The target is an E3 ubiquitin-protein ligase from the beetle group Cucujiformia, and the sequence used here may be just one domain of it. The binding site consists mostly of loops, with a little helix and strand, and mixes aromatic and aliphatic side chains with polar and charged ones.

Target sequence: MTANIVVKCRNCRRNIIEDCENHLVNAHNLPRNKDHEVNCLSITEETNIFLNEENLPLWISNKIQEVNWSKGRLNCTECDARIGGFDFISGHKCECLENPLPPVHFIKSKVDLIKVKQ

Starting design, a 93-residue minibinder: NLGLSDEEAEFLLERLHAAAREINKSLYELRKLEFKLEKSKEDNEAMLRFVREEMEELEYELRIVKRMIRRVRRHLGLPPSEQEIYEEEFENN

Folding the sequences together gives this model.
């Protein structure tokens, strides 16, 4: 059923977010744990792990507030390595142009997703 | 020189940032609505026109608010805001 997922900084191994299954989406804003029959490079060649904007971790929400809901970088709170970003203003779309990209993401190569079994 | 005390300028700056946040939130929601209406097969021309007009008005207001933020920050001797720095950086990509 639903499993807990932890996102870790690849550089320092600190937990960036915990219990994030309902926090993570693909480029089409759909759950990542399900196969989707779409031909979109933003999904099939995933370079970013997107977040559900409806339930952002507080530290990320605070960063967004600091730049007035515009755009910016997300850095690991422990080691300051760049791990993602956000953009509420540019209107970027997925590769197939069928969906606006979710506004908040981690860079897949900068984080590790760890499944935590109960 | 805006003729403001530091305390008055700091208060005004907080209010201006709050306004910019609310405007950007509204623009983001309107962009999502615009996209949804454009993809719909239904006749949404009146609603699309309304959404686009609201977006234009908010974009104008945001330009005014951003200009005031720059002036108030300059009055306080502060560097450009993080918003301004990040927006410049991403526009070059």
């Amino acid at each position: 059923m639903t499993a807990n997922i932890v996102v870790k900084c690849r550089n320092c191994r600190r937990n960036i977010i915990e219990d994030c299954e309902n926090h993570l989406v693909n480029a089409h804003n759909l759950p990542r744990n399900k196969d989707h029959e779409v031909n979109c490079l933003s999904i099939t060649e995933e370079t970013n792990i997107f977040l559900n904007e409806e339930n952002l971790p507080l530290w990320i929400s605070n960063k967004i507030q600091e730049v007035n809901w515009s755009k910016g970088r997300l850095n690991c709170t422990e080691c300051d390595a760049r791990i993602g970003g956000f953009d509420f203003i540019s209107g970027h779309k997925c590769e197939c142009l069928e969906n606006p990209l979710p506004p908040v993401h981690f860079i897949k190569s900068k984080v590790d997703l760890i499944k935590v079994k109960q | 020189n805006l003729g403001l005390s530091d305390e008055e300028a700091e208060f005004l700056l907080e209010r201006l940032h709050a306004a910019a946040r609310e405007i950007n939130k509204s623009l983001y929601e309107l962009r999502k609505l615009e996209f949804k209406l454009e993809k719909s097969k239904e006749d949404n021309e009146a609603m699309l026109r309304f959404v686009r007009e609201e977006m234009e008005e908010l974009e104008y207001e945001l330009r005014i608010v951003k200009r005031m933020i720059r002036r108030v920050r300059r009055h306080l001797g502060l560097p450009p805001s993080e918003q301004e720095i990040y927006e410049e950086e991403f526009e070059n990509n």

Nothing here is measured in the laboratory: all structures and effects on binding are computed.

The binder's helix 1 runs from the target's N68 and W69, past E53 and F88, to the loop around P100. Its helix 3 lies against the target's V67, S70 and K71. Each mutant makes two mutations in the binder and is compared with the baseline, meaning the best design so far.

## Mutant 1: Y28H and K36Y

The binder's Y28 hydrogen-bonds to the target's E53 and rests against E53, F88 and P103, while K36 has no stable partner. After Y28H and K36Y, the binder is predicted to gain affinity over the starting design.

H28 keeps the hydrogen bond and still touches F88 and P103. Y36 hydrogen-bonds to the target's N99 and lies against P100, which the binder's K32 now meets too. Aromatic rings pack well on proline, so this added surface may explain the gain, though neither mutation is tested alone. Both enter the baseline.

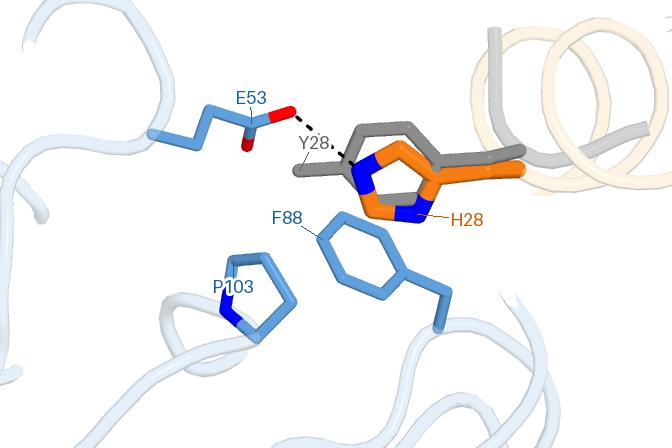
Y28H, with the old side chain in gray, the new one in orange, and the target's E53, F88 and P103 in blue. Here and below, any dashes link polar atoms that lie close in one sampled model; the text goes by what most predictions agree on, which may be fewer bonds.

## Mutant 2: F35I and Y86A

The binder's F35 sits against the target's K93, E98, N99 and P100, and Y86 against K71 and G72. Were the binder to take on F35I and Y86A, the expected result would be an improvement in binding.

I35 keeps all those neighbors except E98, and A86 touches the target's V67 instead. The binder's H28 regains its packing against E53, while Y36 loses its hydrogen bond. Smaller side chains may let the helices settle more comfortably. Both mutations are carried forward.

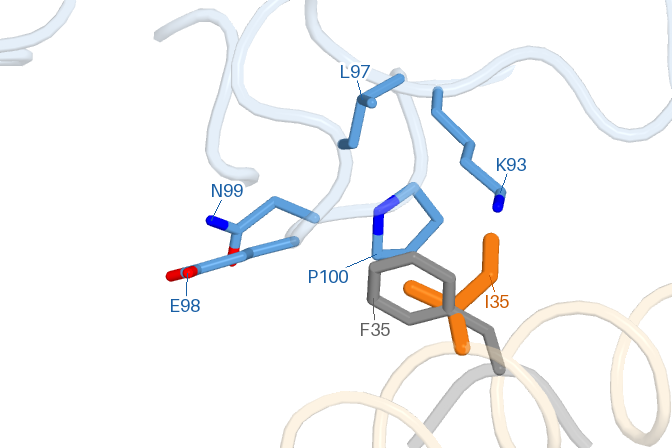
F35I beside the target's K93, E98, N99 and P100.

## Mutant 3: K25A and E87R

The binder's K25 lies on the target's W69, and E87 hydrogen-bonds to S70 and touches K71. Our model suggests that K25A with E87R severely hinders recognition of the target.

No reliable binding pose emerges, so there are no new contacts to inspect. Alanine may be too short to cover the tryptophan, and arginine could repel the target's K71. The baseline stands.

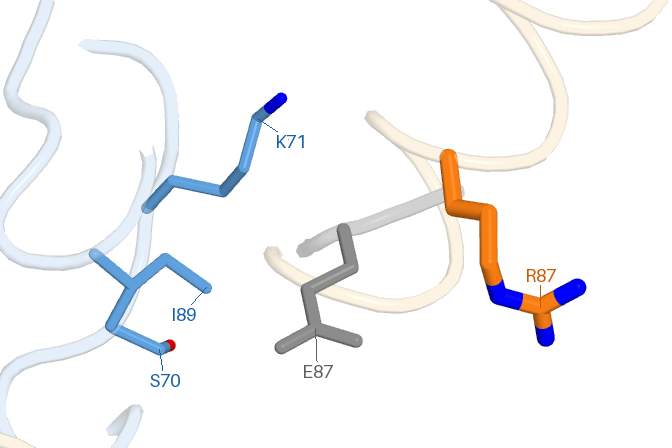
E87R near the target's S70, K71 and I89.

## Mutant 4: H17N and A86Y

The binder's H17 hydrogen-bonds to the target's N68, and A86 touches V67. The short version for H17N with A86Y: likely no change in predicted binding.

N17 preserves the hydrogen bond, as a small polar amide can. Y86 meets the target's K71, and the binder's Q83 loses its bond to N68. Restoring tyrosine at no apparent cost hints that F35I mattered more in mutant 2, although H17N clouds the comparison. Neither mutation is kept.

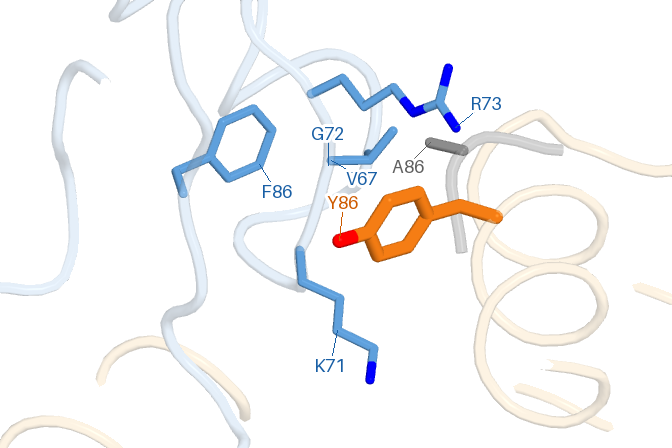
A86Y near the target's V67, K71, G72 and R73.

## Mutant 5: I35Y and N93A

The binder's I35 contacts the target's K93, N99 and P100, and the binder's last residue, N93, touches the target's R73. Against the baseline, I35Y with N93A lowers predicted affinity.

Yet Y35 adds hydrogen bonds to the backbone of the target's L97, E98 and N99, and A93 reaches R82 as well as R73. More contacts need not mean better predicted binding. Together with mutant 2, this suggests that position 35 prefers a compact side chain to an aromatic ring. The pair is dropped.

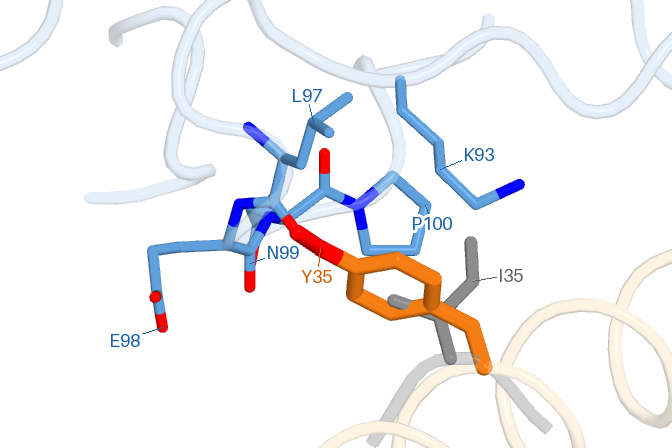
I35Y beside the target's K93 and its loop from L97 to P100.

## Mutant 6: K32R and E87Y

The binder's K32 forms a salt bridge with the target's E53 and touches P100, while E87 engages S70 and K71. After K32R and E87Y, the binder is predicted to suffer a large loss of affinity.

The complex can no longer be modelled with confidence. Arginine keeps the charge at 32 but may fit poorly. Alternatively, since mutant 3 also changes E87, a bulky residue there could be the shared problem. The baseline is unchanged.

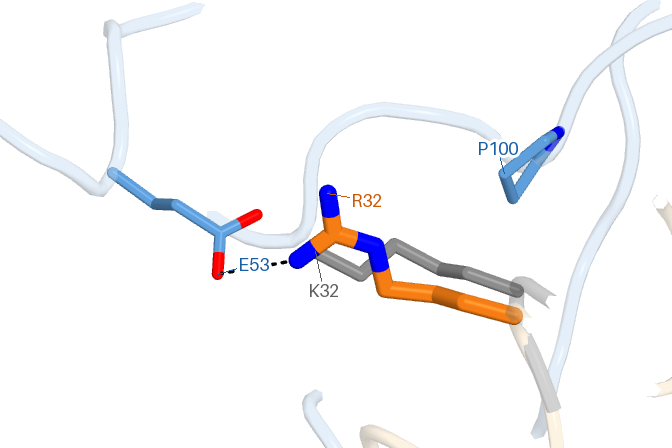
K32R with the target's E53 and P100.

## Mutant 7: R21F and A86T

The binder's R21 stretches across the target's Q65, N68 and W69, and A86 meets V67. Were the binder to take on R21F and A86T, the predicted result would be a severe loss of binding.

Again, no dependable pose is found. A rigid ring may be unable to follow this largely polar surface as arginine does, and threonine is less favorable in a helix than alanine. Both mutations are discarded.

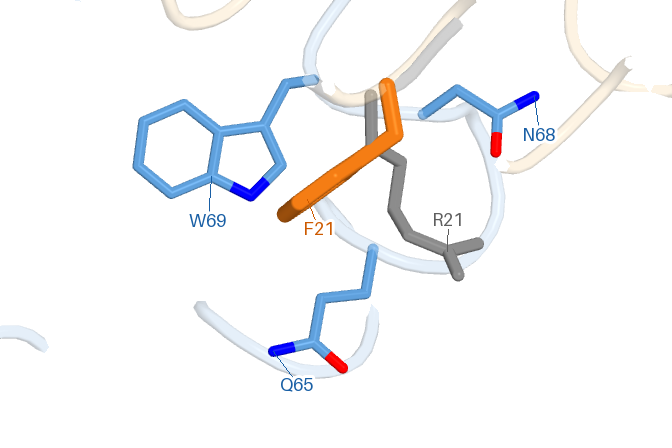
R21F with the target's Q65, N68 and W69.

## Mutant 8: K39A and E82P

The binder's K39 rests against the target's E98, while E82 only grazes E66 and V67. Our model suggests that K39A with E82P enhances recognition of the target.

A39 and P82 keep the same neighbors, so the contacts do not explain the gain. Removing a negative charge near the target's E66 might help, as might stiffening the backbone with proline. This mutant becomes the baseline.

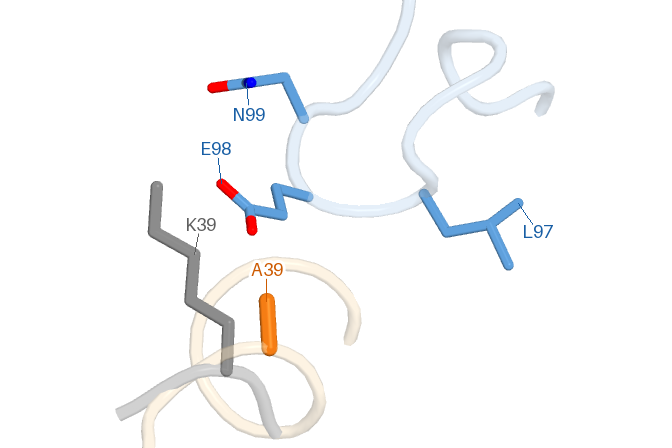
K39A near the target's L97, E98 and N99.

## Mutant 9: H17F and E29D

The binder's H17 hydrogen-bonds to the target's N68, and E29 sits near the similarly charged E53. The short version for H17F with E29D: much worse binding is expected.

The binder shifts to a different pose, with F17 against the target's S70 and I89 and D29 lacking a stable partner. Histidine and asparagine can both hydrogen-bond to N68 but phenylalanine cannot, so a polar anchor may have been lost. Neither mutation is adopted.

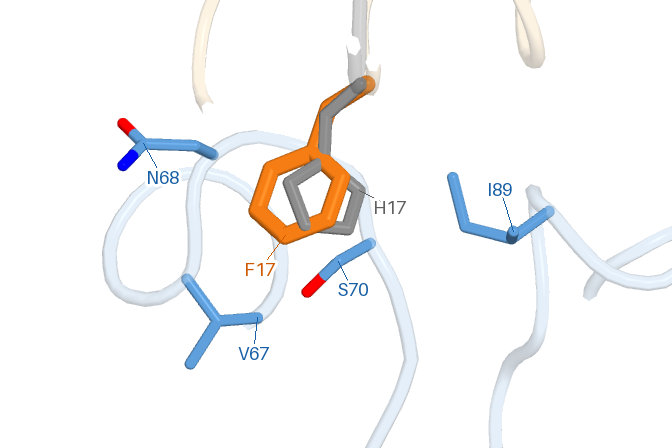
H17F, with the old binder laid onto the new pose, near the target's V67, N68, S70 and I89.

## Mutant 10: A20K and Y36R

The binder's A20 sits against the target's N68, and Y36 covers N99 and P100. Relative to the baseline, A20K with Y36R lowers computed affinity.

K20 still touches N68, but R36 retains only P100, and the binder's E87 loses contact with the target's K71. Position 36 may prefer a ring to a long cation, echoing mutant 1, or lysine may crowd N68. The baseline stays.

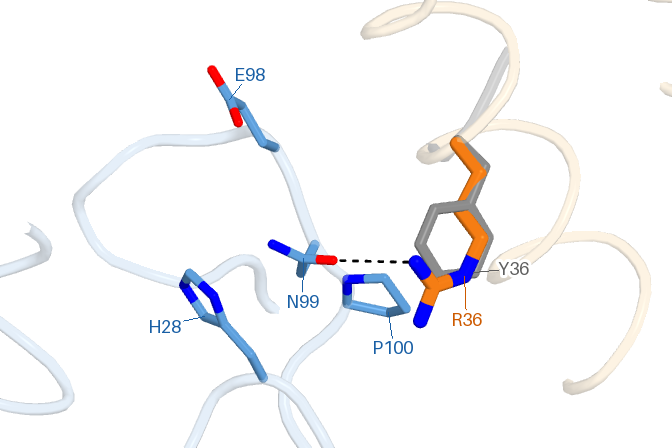
Y36R near the target's E98, N99 and P100.

## Mutant 11: K25R and I69V

The binder's K25 lies on the target's W69, and the binder's I69, in helix 2, just brushes N68. After K25R and I69V, predicted affinity is on a par with the baseline.

R25 still covers the tryptophan, while V69 has no lasting target contact. Lysine and arginine both offer a long, positively charged chain suited to an aromatic face, which may make them interchangeable here. Neither is carried forward.

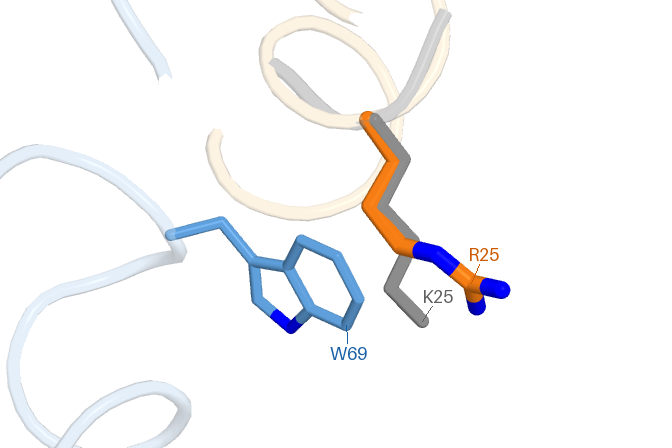
K25R with the target's W69.

## Mutant 12: E38Y and E87Q

The binder's E38 makes a salt bridge with the target's K93, and E87 touches K71. Were the binder to take on E38Y and E87Q, we would expect no real change in binding.

Y38 finds no steady partner, Q87 keeps K71, and the binder's R21 loses a hydrogen bond it makes to the target's N68 in the baseline. The salt bridge seems dispensable. So does the charge at 87, which points toward size as the possible trouble with arginine and tyrosine. The baseline is retained.

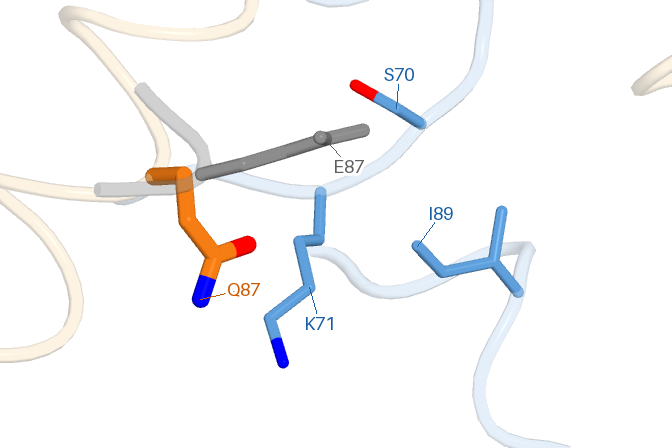
E87Q near the target's S70, K71 and I89.

## Mutant 13: R31L and E91Q

The binder's R31 hydrogen-bonds to the backbone of the target's F88 and I89 and lies against I89, while E91 skims K71. Our model suggests that R31L with E91Q leaves recognition essentially unaffected.

L31 trades those bonds for nonpolar contact with the target's I89 and G91, and Q91 stays peripheral. The binder's H28 picks up a bond to the F88 backbone, and its N24 and E87 also gain contacts, perhaps compensating. The pair is not kept.

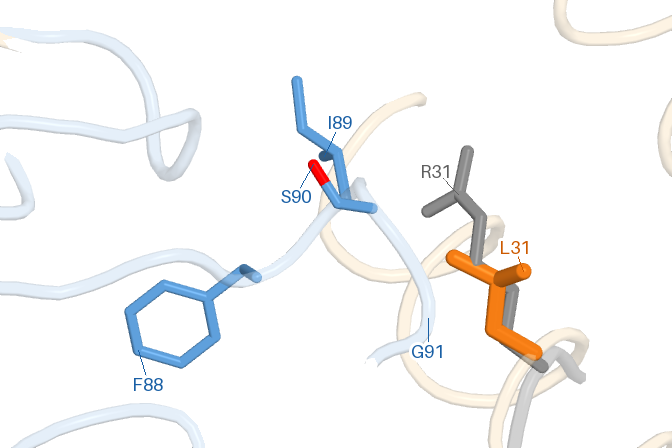
R31L beside the target's F88, I89, S90 and G91.

## Mutant 14: R21H and Q83W

The binder's R21 spans the target's Q65, N68 and W69, and Q83 touches V67 and S70. Both hydrogen-bond to N68. The short version for R21H with Q83W: the model predicts far weaker binding.

H21 no longer reaches Q65, W83 contacts and bonds to S70 alone, and both bonds to N68 vanish. Earlier mutants tolerate losing either bond, so the cost may come from losing both, or from the reduced packing. The mutant is set aside.

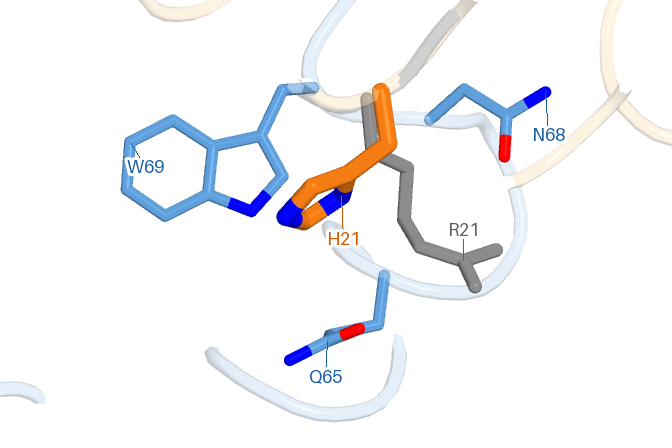
R21H with the target's Q65, N68 and W69.

## Mutant 15: F90H and E91L

The binder's F90 leans on the target's K71, which E91 hardly reaches. Compared with the baseline, F90H with E91L keeps predicted affinity about level.

H90 and L91 reproduce those contacts, although the binder's R21 loses its bond to N68. Either ring seems adequate against the lysine, and position 91 probably contributes little. The baseline remains.

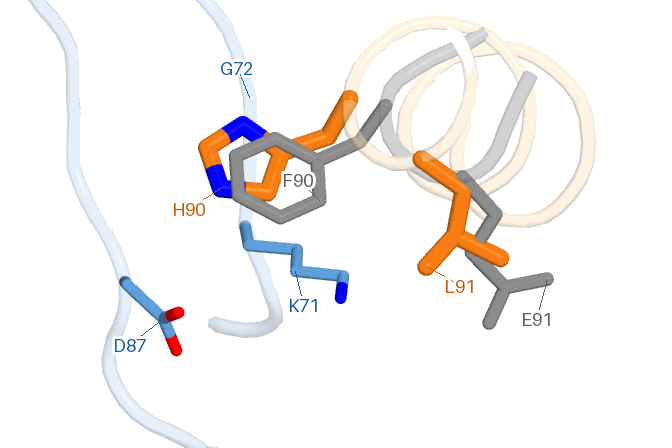
F90H and E91L near the target's K71, G72 and D87.

## Mutant 16: R21E and E91K

The binder's R21 covers the target's Q65, N68 and W69, bonding to N68, while E91 grazes K71. After R21E and E91K, the binder is expected to lose affinity.

E21 keeps N68 and W69 as neighbors but loses Q65 and the hydrogen bond, and K91 has no stable contact. All three replacements for R21 occur in mutants predicted to be weaker, suggesting that arginine's reach or charge matters, though a second mutation always comes along. Both are dropped.

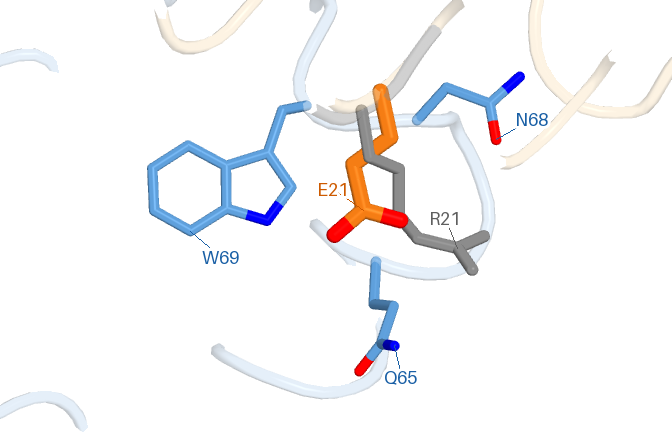
R21E with the target's Q65, N68 and W69.

## Mutant 17: Y36F and E38K

The binder's Y36 covers the target's N99 and P100, and E38 pairs with K93. Were the binder to take on Y36F and E38K, modelled binding would stay about the same.

F36 holds on to P100, K38 brings a like charge near K93, and the binder's R21 loses its bond to N68. The ring at 36 apparently matters more than its hydroxyl, and 38 tolerates even charge reversal, perhaps because solvent screens it. Neither joins the baseline.

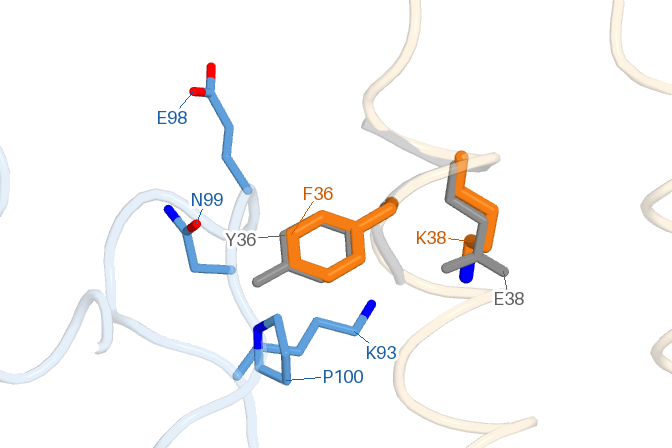
Y36F and E38K near the target's K93, E98, N99 and P100.

## Mutant 18: R31Q and A86L

The binder's R31 lies against the target's I89 and bonds to the F88 and I89 backbone, while A86 touches V67. Our model suggests that R31Q with A86L hinders recognition.

Q31 keeps only the bond to I89, and L86 merely brushes the target's V67, K71 and G72. The binder's H28 gains a bond to F88 but packs less, and its R21 and E87 each lose an interaction. Arginine and leucine at 31 both pack against I89, so losing that contact may be the cost, though A86L could contribute. The pair is not adopted.

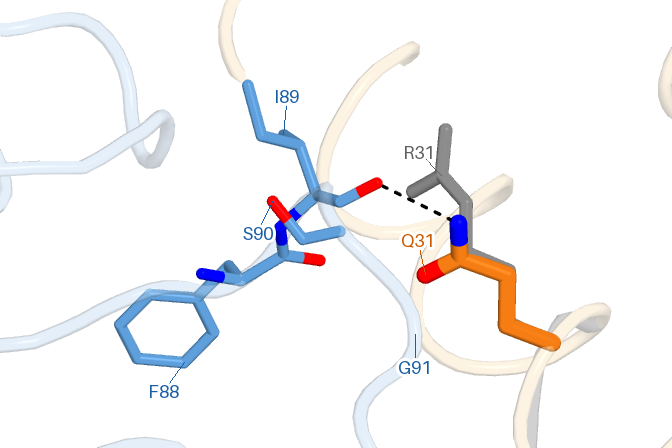
R31Q beside the target's F88, I89, S90 and G91.

## The resulting design

The best design is mutant 8, which carries Y28H, F35I, K36Y, K39A, E82P and Y86A. It is predicted to bind far better than the starting design, with a confidently modelled interface.

Final sequence: NLGLSDEEAEFLLERLHAAAREINKSLHELRKLEIYLEASKEDNEAMLRFVREEMEELEYELRIVKRMIRRVRRHLGLPPSPQEIAEEEFENN

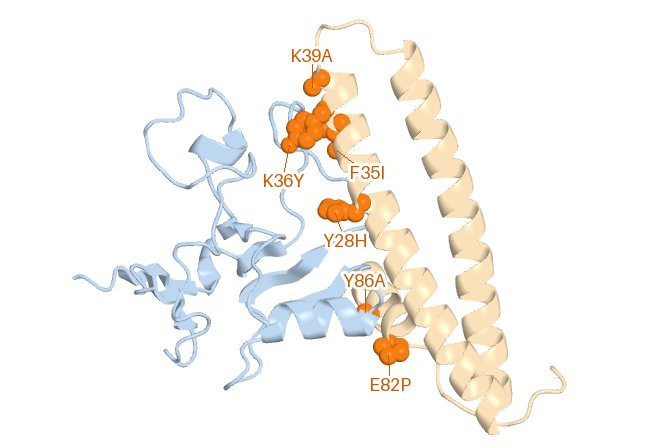
The whole final complex, with the target in pale blue, the binder in pale orange, and side chains that differ from the start as orange spheres.

## What this target wants

Because the mutations come in pairs, each preference is an inference. Around the target's N68 and W69, the predictions favor a binder with a polar hydrogen-bonding residue at 17, alanine at 20, arginine at 21, lysine or arginine at 25, and glutamine at 83. Binder N24, never varied, also bonds to the N68 backbone.

Further along helix 1, they favor histidine at 28 and lysine at 32 facing the target's E53, and arginine or leucine at 31 against I89. The target's P100 loop appears to suit a compact hydrophobic residue at 35 and an aromatic ring at 36. Near the target's V67 and K71, the best design has alanine at 86, glutamate at 87 (glutamine also serves) and a ring at 90. Its A39 and P82 help as a pair, while binder positions 38 and 91 look permissive.

The predictions argue against replacing R21, shortening K25, or placing bulky residues at 17, 35, 83 or 87. Extra hydrogen bonds and salt bridges alone are a poor guide to predicted affinity at this site.